# A minibinder on the sheet and helices of a GyrI-like domain

The surface covered here runs along an exposed β-strand edge, across the neighboring sheet and onto flanking helices and loops, mixing nonpolar patches with charged side chains. It belongs to a GyrI-like small molecule binding domain-containing protein from Paenibacillus. The 65-residue binder lays one strand and two helices against it.

Target sequence: MRIITSKRMQYNFRLMPFEMIWQDQLPDGIWKRVVMVQVPEQIDQLLVDEAIRNVRIKNKGVEFLAPSFRRISQRLCAHTLHLGHYDEIANTEDHIIKTVSSQGFRSRGKTREIYMNPPTWNPVEKWQTIVRIPIEKI

Starting binder: QIKYIYLVFEKDDDGGLPVSDKYLKQLILLLRSLKKIVNDDDDDDDEYDYLRTDLEDILESKRKQ

Predicted starting complex, target first:
Amino acid sequence: MRIITSKRMQYNFRLMPFEMIWQDQLPDGIWKRVVMVQVPEQIDQLLVDEAIRNVRIKNKGVEFLAPSFRRISQRLCAHTLHLGHYDEIANTEDHIIKTVSSQGFRSRGKTREIYMNPPTWNPVEKWQTIVRIPIEKI
Amino acid sequence: QIKYIYLVFEKDDDGGLPVSDKYLKQLILLLRSLKKIVNDDDDDDDEYDYLRTDLEDILESKRKQ
Repeated sequence: MRIITSKRMQYNFRLMPFEMIWQDQLPDGIWKRVVMVQVPEQIDQLLVDEAIRNVRIKNKGVEFLAPSFRRISQRLCAHTLHLGHYDEIANTEDHIIKTVSSQGFRSRGKTREIYMNPPTWNPVEKWQTIVRIPIEKI
Repeated sequence: QIKYIYLVFEKDDDGGLPVSDKYLKQLILLLRSLKKIVNDDDDDDDEYDYLRTDLEDILESKRKQ
């Protein structure tokens, strides 16, 4: 019998910030977006499948949107902390793109936004969003 | 490599934003269930209520674009 305690697993499971990818490559104003959350390394497909089953049992008859579970490889990215309202994130994106261009890089994918604090209990000027753009060498 | 649970939404059917309260609720319930399984423990932590509220507020703030 292995001695792997629940305290060890409990200690490793913390809430991670929501992340979003806003896709704008769809024609005619149609868009697609991804809502993501990081999970601890101890999580595997068996645990995720068990959790999905529990939710479905408790919510029988309700339409269920099946989530995906994946390892995502890290790619070369540029990022910065955006302070303030989300309306201004485009300005931060432009700044990142200009900076990396001056260094011989270009963007190669969709911007990821990582929401570091809740907007509900913070004034707008304190909102913190990591803006992360995948890049490649020219 | 980093492990993620994610939902993919398309603009089409829920008034311009396909993220509905039921799908956000499903994601939160999944995270609660996963934490309970992993920790073998009670999960009445209010952090999951914050998580749903944060996501809804973020979406509402961007929706005014």

All structures and all changes in binding described here come from computation, and none has been checked by measurement. Each candidate carries a few swaps in the binder and is compared with the template, the best design up to that point.

## Y50F and D54I

These swaps in the second helix are predicted to be neutral. Phe50 rests against target Trp121, which tyrosine only grazes, while Ile54 keeps the aspartate's contact with target Pro118 but loses Pro119. A greasier surface here brings no evident reward, and the starting design remains the template.

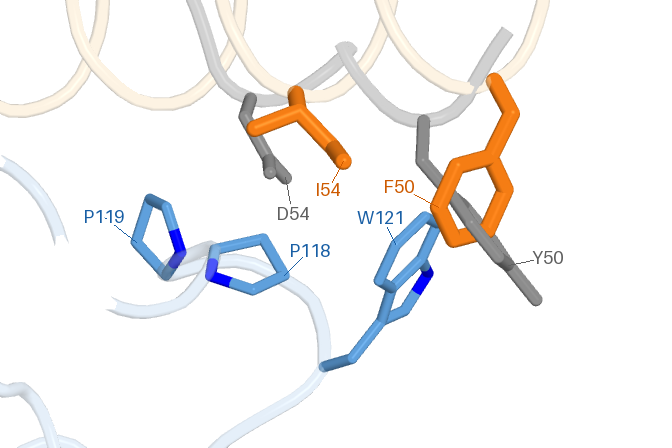
D54I and Y50F near target Pro118, Pro119 and Trp121, with old side chains gray, new ones orange and target residues blue. In every panel, a dashed line is a polar contact in that particular model; some don't hold up in repeat predictions, and the text doesn't count them.

## L17N and Y23D

This candidate ranks level with the template and is set aside. Loop residue 17 gives up a marginal contact with target Arg33. In the first helix, Asp23 loses the tyrosine's hydrogen bond to target Glu63 and most of its contact with Leu65. The binder shifts, so other contacts may compensate.

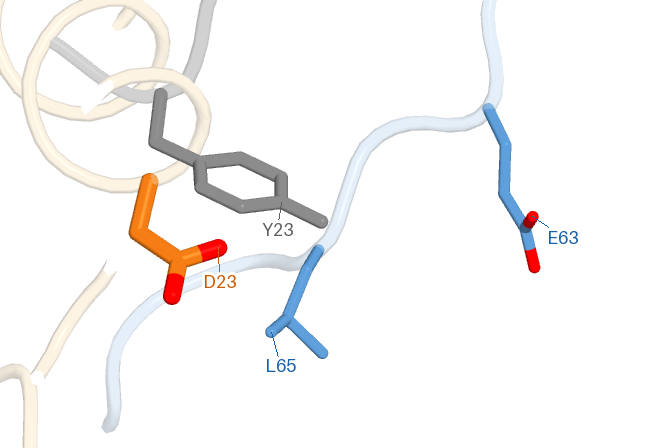
Y23D with target Glu63 and Leu65.

## Y23R, L31R and D41S

The combination is predicted to be deleterious and is dropped. No reliable bound arrangement emerges, so the new contacts are unknown. Loop residue Asp41 has no stable partner to lose, and position 23 has already tolerated aspartate. Suspicion falls on L31R in the first helix, which puts a charge where leucine meets nonpolar target Val37, though its effect is not isolated.

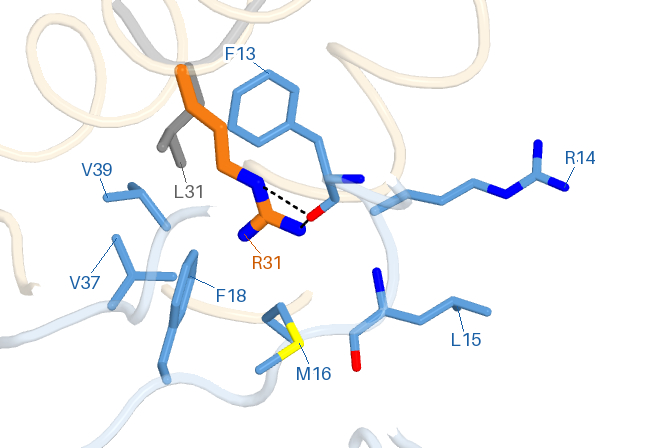
L31R among target Phe13, Leu15, Phe18 and Val37.

## I5F, E10Y and I28K

The modelled interaction is essentially unchanged, so the template stays. On the strand, Phe5 adds target Val48 and Phe69 to the isoleucine's partners, and Tyr10 reaches beyond target Lys32 to Leu26 and Ile30. In the first helix, Lys28 forfeits a hydrophobic contact with target Phe18, which may offset those additions.

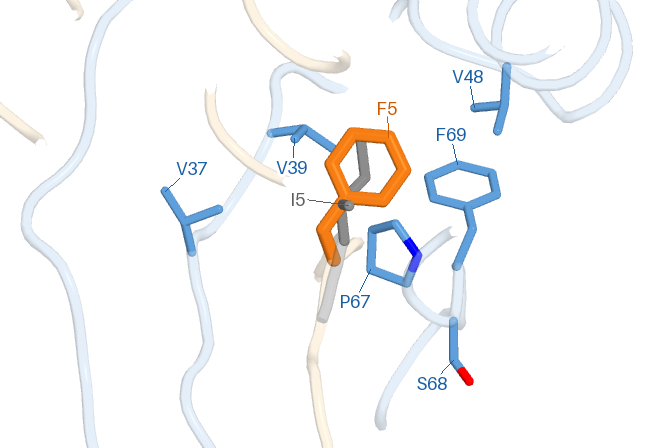
I5F beside target Val39, Val48, Pro67 and Phe69.

## D40Q and L51V

These swaps are computed to be neutral and are not kept. Loop residue Gln40 finds a hydrogen bond to target Arg8 as the binder repositions. In the second helix, Val51 still meets target Leu15 and Phe18, suggesting that a smaller nonpolar side chain suffices.

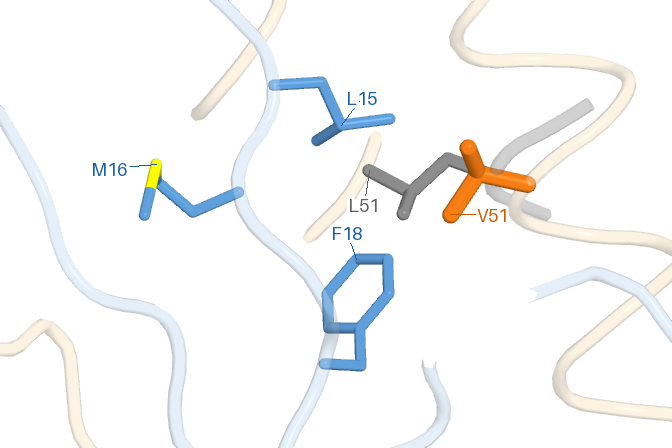
L51V with target Leu15, Met16 and Phe18.

## E47I and L59Y

Neither a gain nor a loss is predicted, and the template stands. Both swaps lie in the second helix. Ile47 touches target Leu15 as glutamate does, while Tyr59 keeps target Trp22 and trades Met20 for Arg33. Elsewhere, binder Lys11 loses its backbone hydrogen bond with target Trp31.

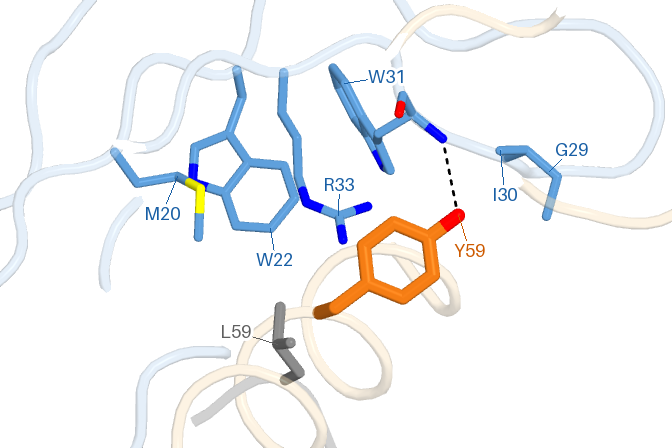
L59Y near target Met20, Trp22 and Arg33.

## K3D and S33N

The pair ranks alongside the template without replacing it. On the strand, Asp3 removes a like-charge encounter with target Arg71 and hydrogen-bonds to Ser73, but the binder shifts and the lysine's bonds to the backbone of target Val39, Glu41 and Ile43 disappear. Helical Asn33 trades a hydrogen bond to target Asn54 for broader contact. Relieving the repulsion shows no net benefit in this pairing.

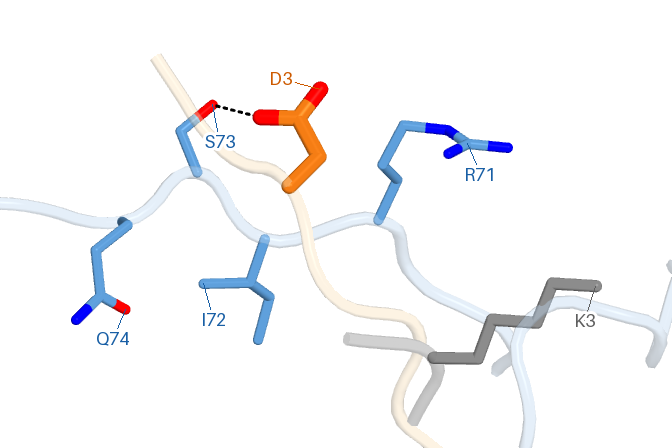
K3D near target Arg71 and Ser73, with the old binder laid onto the new pose.

## Y4F and D41N

The predicted effect is neutral, and neither swap is retained. Without its hydroxyl, strand residue 4 cannot hydrogen-bond to target Glu19 and Arg112. The strand slides, and Phe4 pairs with the backbone of target Ile72 instead of Arg70, perhaps making up the difference. Loop residue 41 remains unengaged.

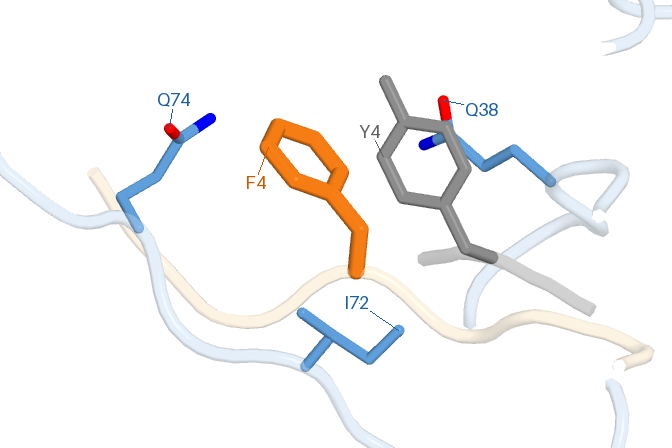
Y4F with target Gln38, Ile72 and Gln74, the old binder superimposed on the new pose.

## V38L and L59W

Computed binding holds steady, as does the template. Leu38, late in the first helix, meets the same target Phe13 and Ile43 as valine. Trp59 in the second helix exchanges target Met20 for Arg33, as tyrosine does. With some repositioning of the binder, both sites appear to accept extra bulk without profiting from it.

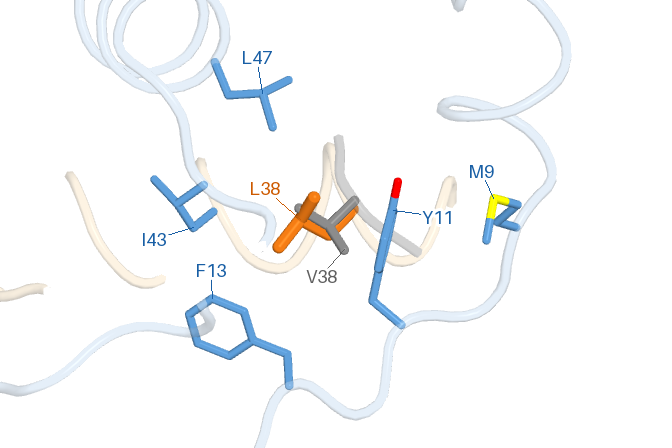
V38L beside target Phe13 and Ile43.

## Y50E and Q65E

This candidate is predicted to be neutral and goes no further. Helical Glu50 loses a faint contact with target Trp121. At the binder's tail, Glu65 loses the glutamine's hydrogen bond to target Asp87, as expected when two acids meet. Both contacts seem peripheral.

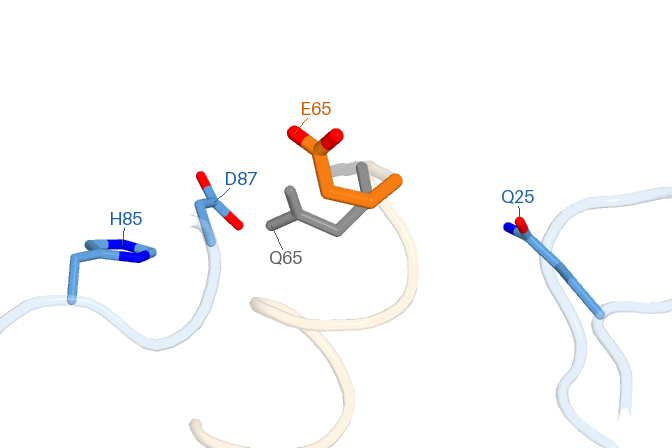
Q65E near target His85 and Asp87.

## G16A and K62Q

These loop swaps leave the ranking about the same and are not adopted. Ala16 only brushes target Ile30. Gln62 stays against target Trp22 and Tyr86, replacing the lysine's salt bridge to Glu113 with hydrogen bonds to Glu113 and Tyr115. An uncharged polar group can apparently stand in here.

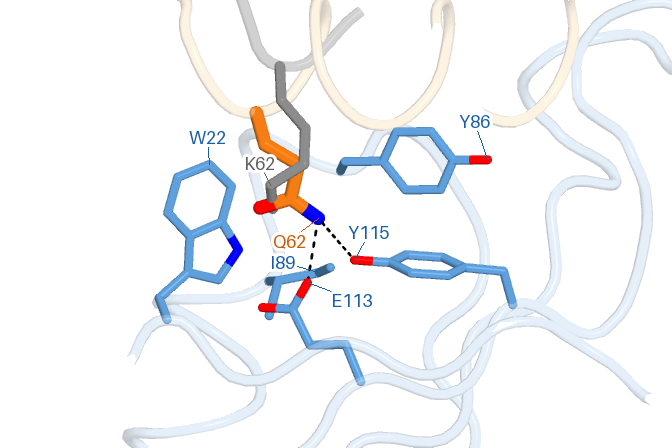
K62Q with target Trp22, Tyr86, Glu113 and Tyr115.

## Y6A and E10M

These strand swaps are predicted to be beneficial, and the candidate becomes the template. Ala6 gives up the tyrosine's contact with target Val34 and its hydrogen bond to Arg70, yet keeps backbone pairing with Ser68 and adds a further hydrogen bond there. Met10 extends from target Lys32 to nonpolar Ile30. Less crowding at position 6 or better hydrophobic coverage at 10 could be responsible; the two cannot be separated.

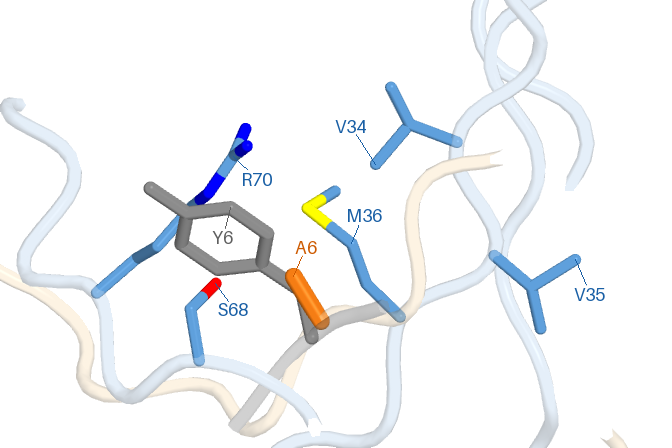
Y6A beside target Val34, Met36, Ser68 and Arg70.

## L30I, L34I and V38A

Reshaping the first helix in this way is computed to be neutral, so the Ala6/Met10 template stays. Ile30 leaves target Ala51 but gains Val55 and Phe64. Ile34 retains only target Ile43 and Leu47 from a wider cluster, and Ala38 loses its contact with Phe13. This face seems to tolerate rearrangement among nonpolar side chains.

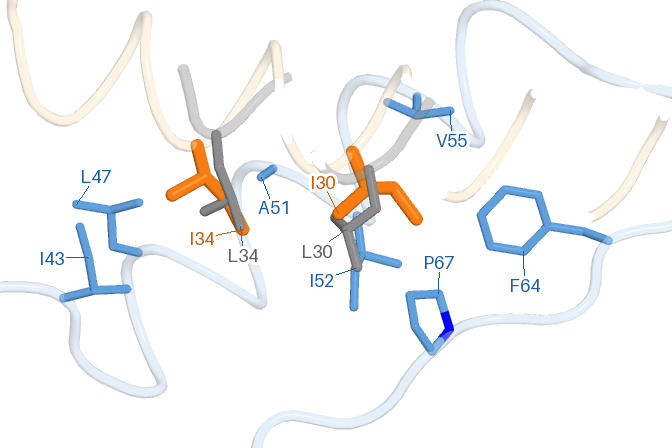
L34I and L30I near target Ile43, Leu47, Ile52, Val55 and Phe64.

## I5L, V8E and L27A

The modelled interaction gets weaker, and the swaps are discarded. On the strand, Leu5 keeps the isoleucine's contacts with target Pro67 and Phe69, and Glu8 gains salt bridges to target Lys32 and Arg70. Helical Ala27 loses contact with Pro67. The contacts do not settle the cause, although removing two β-branched residues, which favor strands, may cost more than exposed salt bridges return.

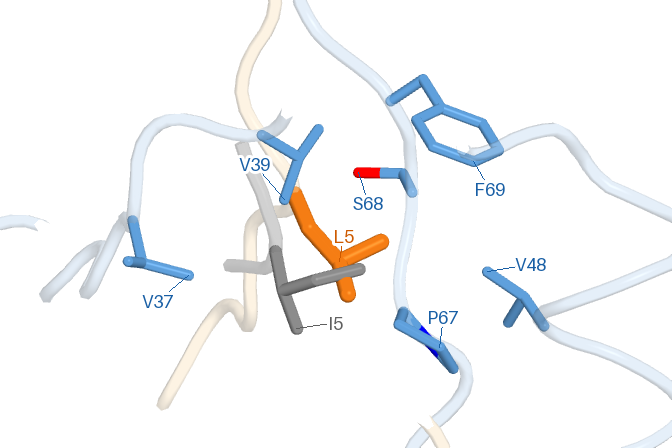
I5L with target Val37, Pro67 and Phe69.

## M10F and T53D

This pair brings a predicted gain and becomes the template. On the strand, Phe10 adds target Leu26 to the methionine's Ile30 and Lys32, while Asp53 in the second helix draws back from target Thr120. A ring covering that largely nonpolar patch is a plausible cause. However, Tyr10 reaches the same residues in an earlier neutral candidate, so the accompanying swaps may matter too.

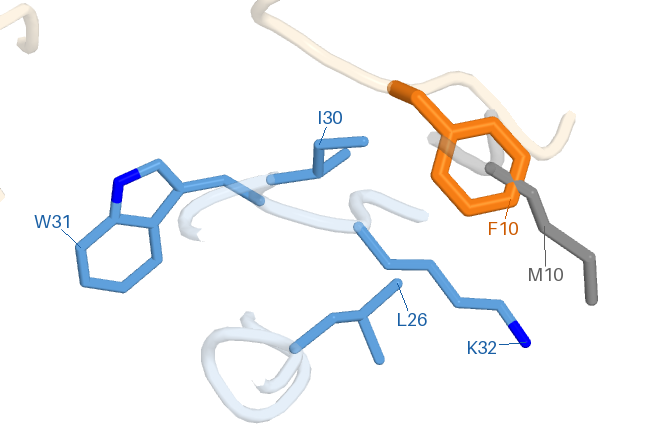
M10F against target Leu26, Ile30 and Lys32.

## F9M and L30K

These swaps are computed to be strongly unfavorable and are rejected. The model cannot place the binder with confidence. In the template, strand residue Phe9 lies against target Arg33 and Val35, and helical Leu30 against Ala51 and Ile52. Burying a lysine charge there would probably be costly, though losing the aromatic ring may also contribute.

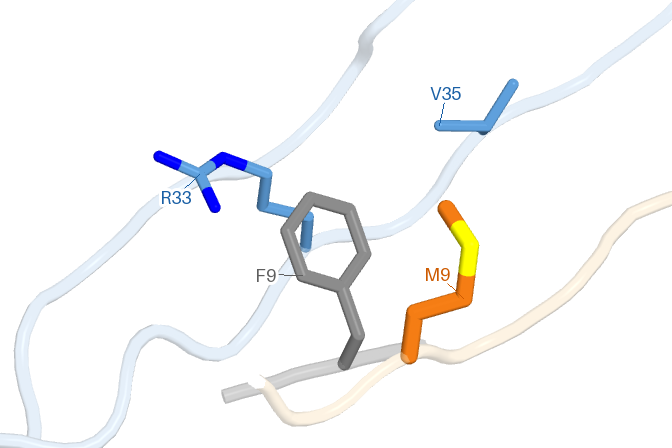
F9M beside target Arg33 and Val35.

## Y4H and D13E

This candidate ranks lower, leaving the template in place. On the strand, His4 retains the hydrogen bond to target Glu19 but loses the one to Arg112, while loop residue 13 has no stable partner before or after. Phenylalanine also lacks that bond without a predicted penalty, albeit in a shifted pose, so histidine's smaller, more polar ring may be the likelier problem.

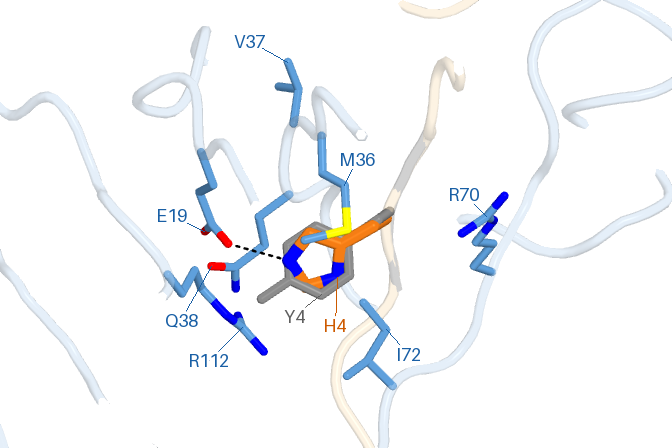
Y4H among target Glu19, Met36, Ile72 and Arg112.

## Y23Q and L51M

No clear change in binding is predicted, and these helical swaps are left behind. Gln23 loses the tyrosine's contact with target Ala66, while Met51 keeps target Leu15 and Phe18 and reaches Val37. Position 51 again accommodates a different nonpolar shape.

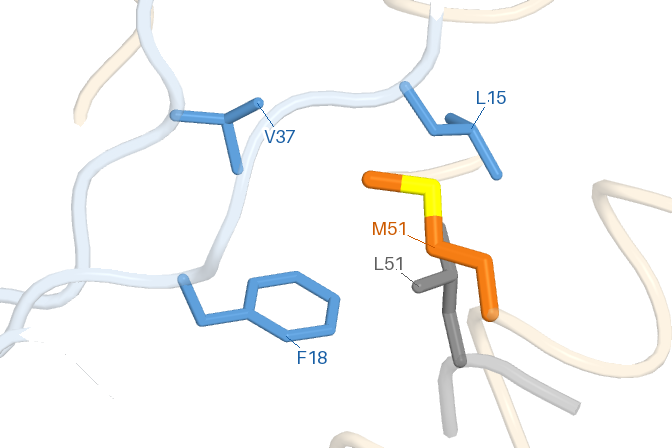
L51M with target Leu15, Phe18 and Val37.

## L7F, L27A and S33V

The modelled interaction gets stronger, and all three swaps carry forward. Strand residue Phe7 keeps its backbone pairing with target Val35 and its contact with Pro67, but leaves Ala66. In the first helix, Ala27 withdraws from Pro67, and Val33 exchanges the serine's hydrogen bond to target Ala51 for close contact with Ala51, Asn54 and Val55. L27A also appears in a lower-ranked candidate, so it may help only in context, perhaps by making room for the new ring.

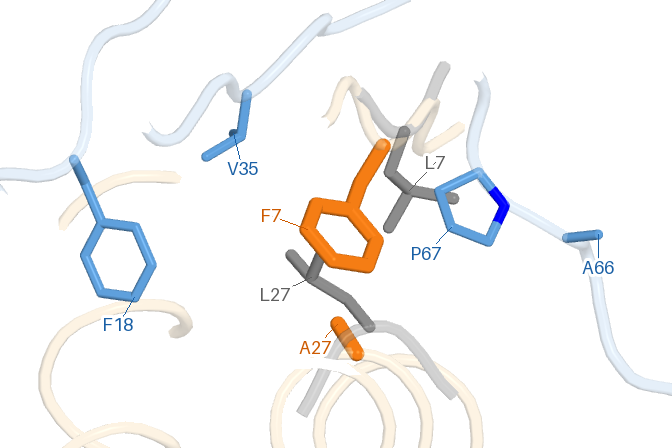
L7F and L27A near target Phe18, Val35, Ala66 and Pro67.

## The resulting design

That candidate is the best overall. It carries Y6A, L7F, E10F, L27A, S33V and T53D, has a confidently modelled interface, and is predicted to bind far better than the starting design.

Final binder: QIKYIAFVFFKDDDGGLPVSDKYLKQAILLLRVLKKIVNDDDDDDDEYDYLRDDLEDILESKRKQ

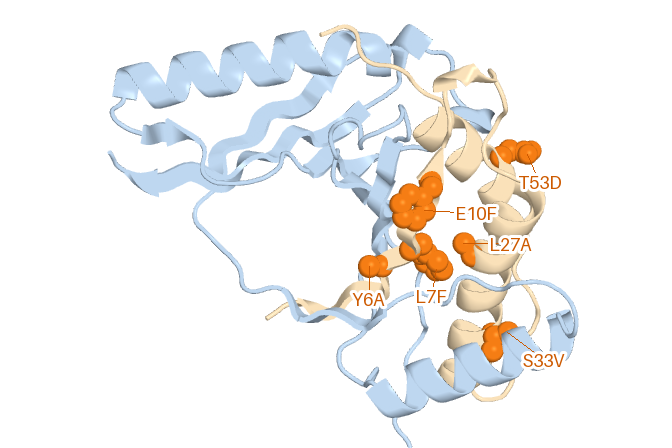
The final complex, with the target pale blue, the binder pale orange and side chains that differ from the start as orange spheres.

## What the target wants

The predictions favor a binder strand whose backbone pairs with target Trp31 to Val39 on one side and Ser68 to Ile72 on the other. Along it, the favored pattern is a large aromatic at position 4, a nonpolar residue at 5, alanine at 6, and phenylalanine at 7, 9 and 10, the last covering target Leu26 and Ile30.

The first helix does best with alanine at 27 accompanying Phe7, and with nonpolar side chains at 30, 31, 33, 34 and 38 facing target Phe13, Val37, Ile43, Ala51 and Val55. In the second helix, hydrophobic residues at 51, 55 and 58 cover the area around target Phe18. Positions 23, 50, 59, 62 and 65 appear permissive.

The main thing to avoid is charge on the buried helical face, at 30 or 31. Methionine at 9, histidine at 4, and leucine at 5 with glutamate at 8 also occur in candidates with predicted losses. Because every swap travels with others, these preferences are inferences from combinations.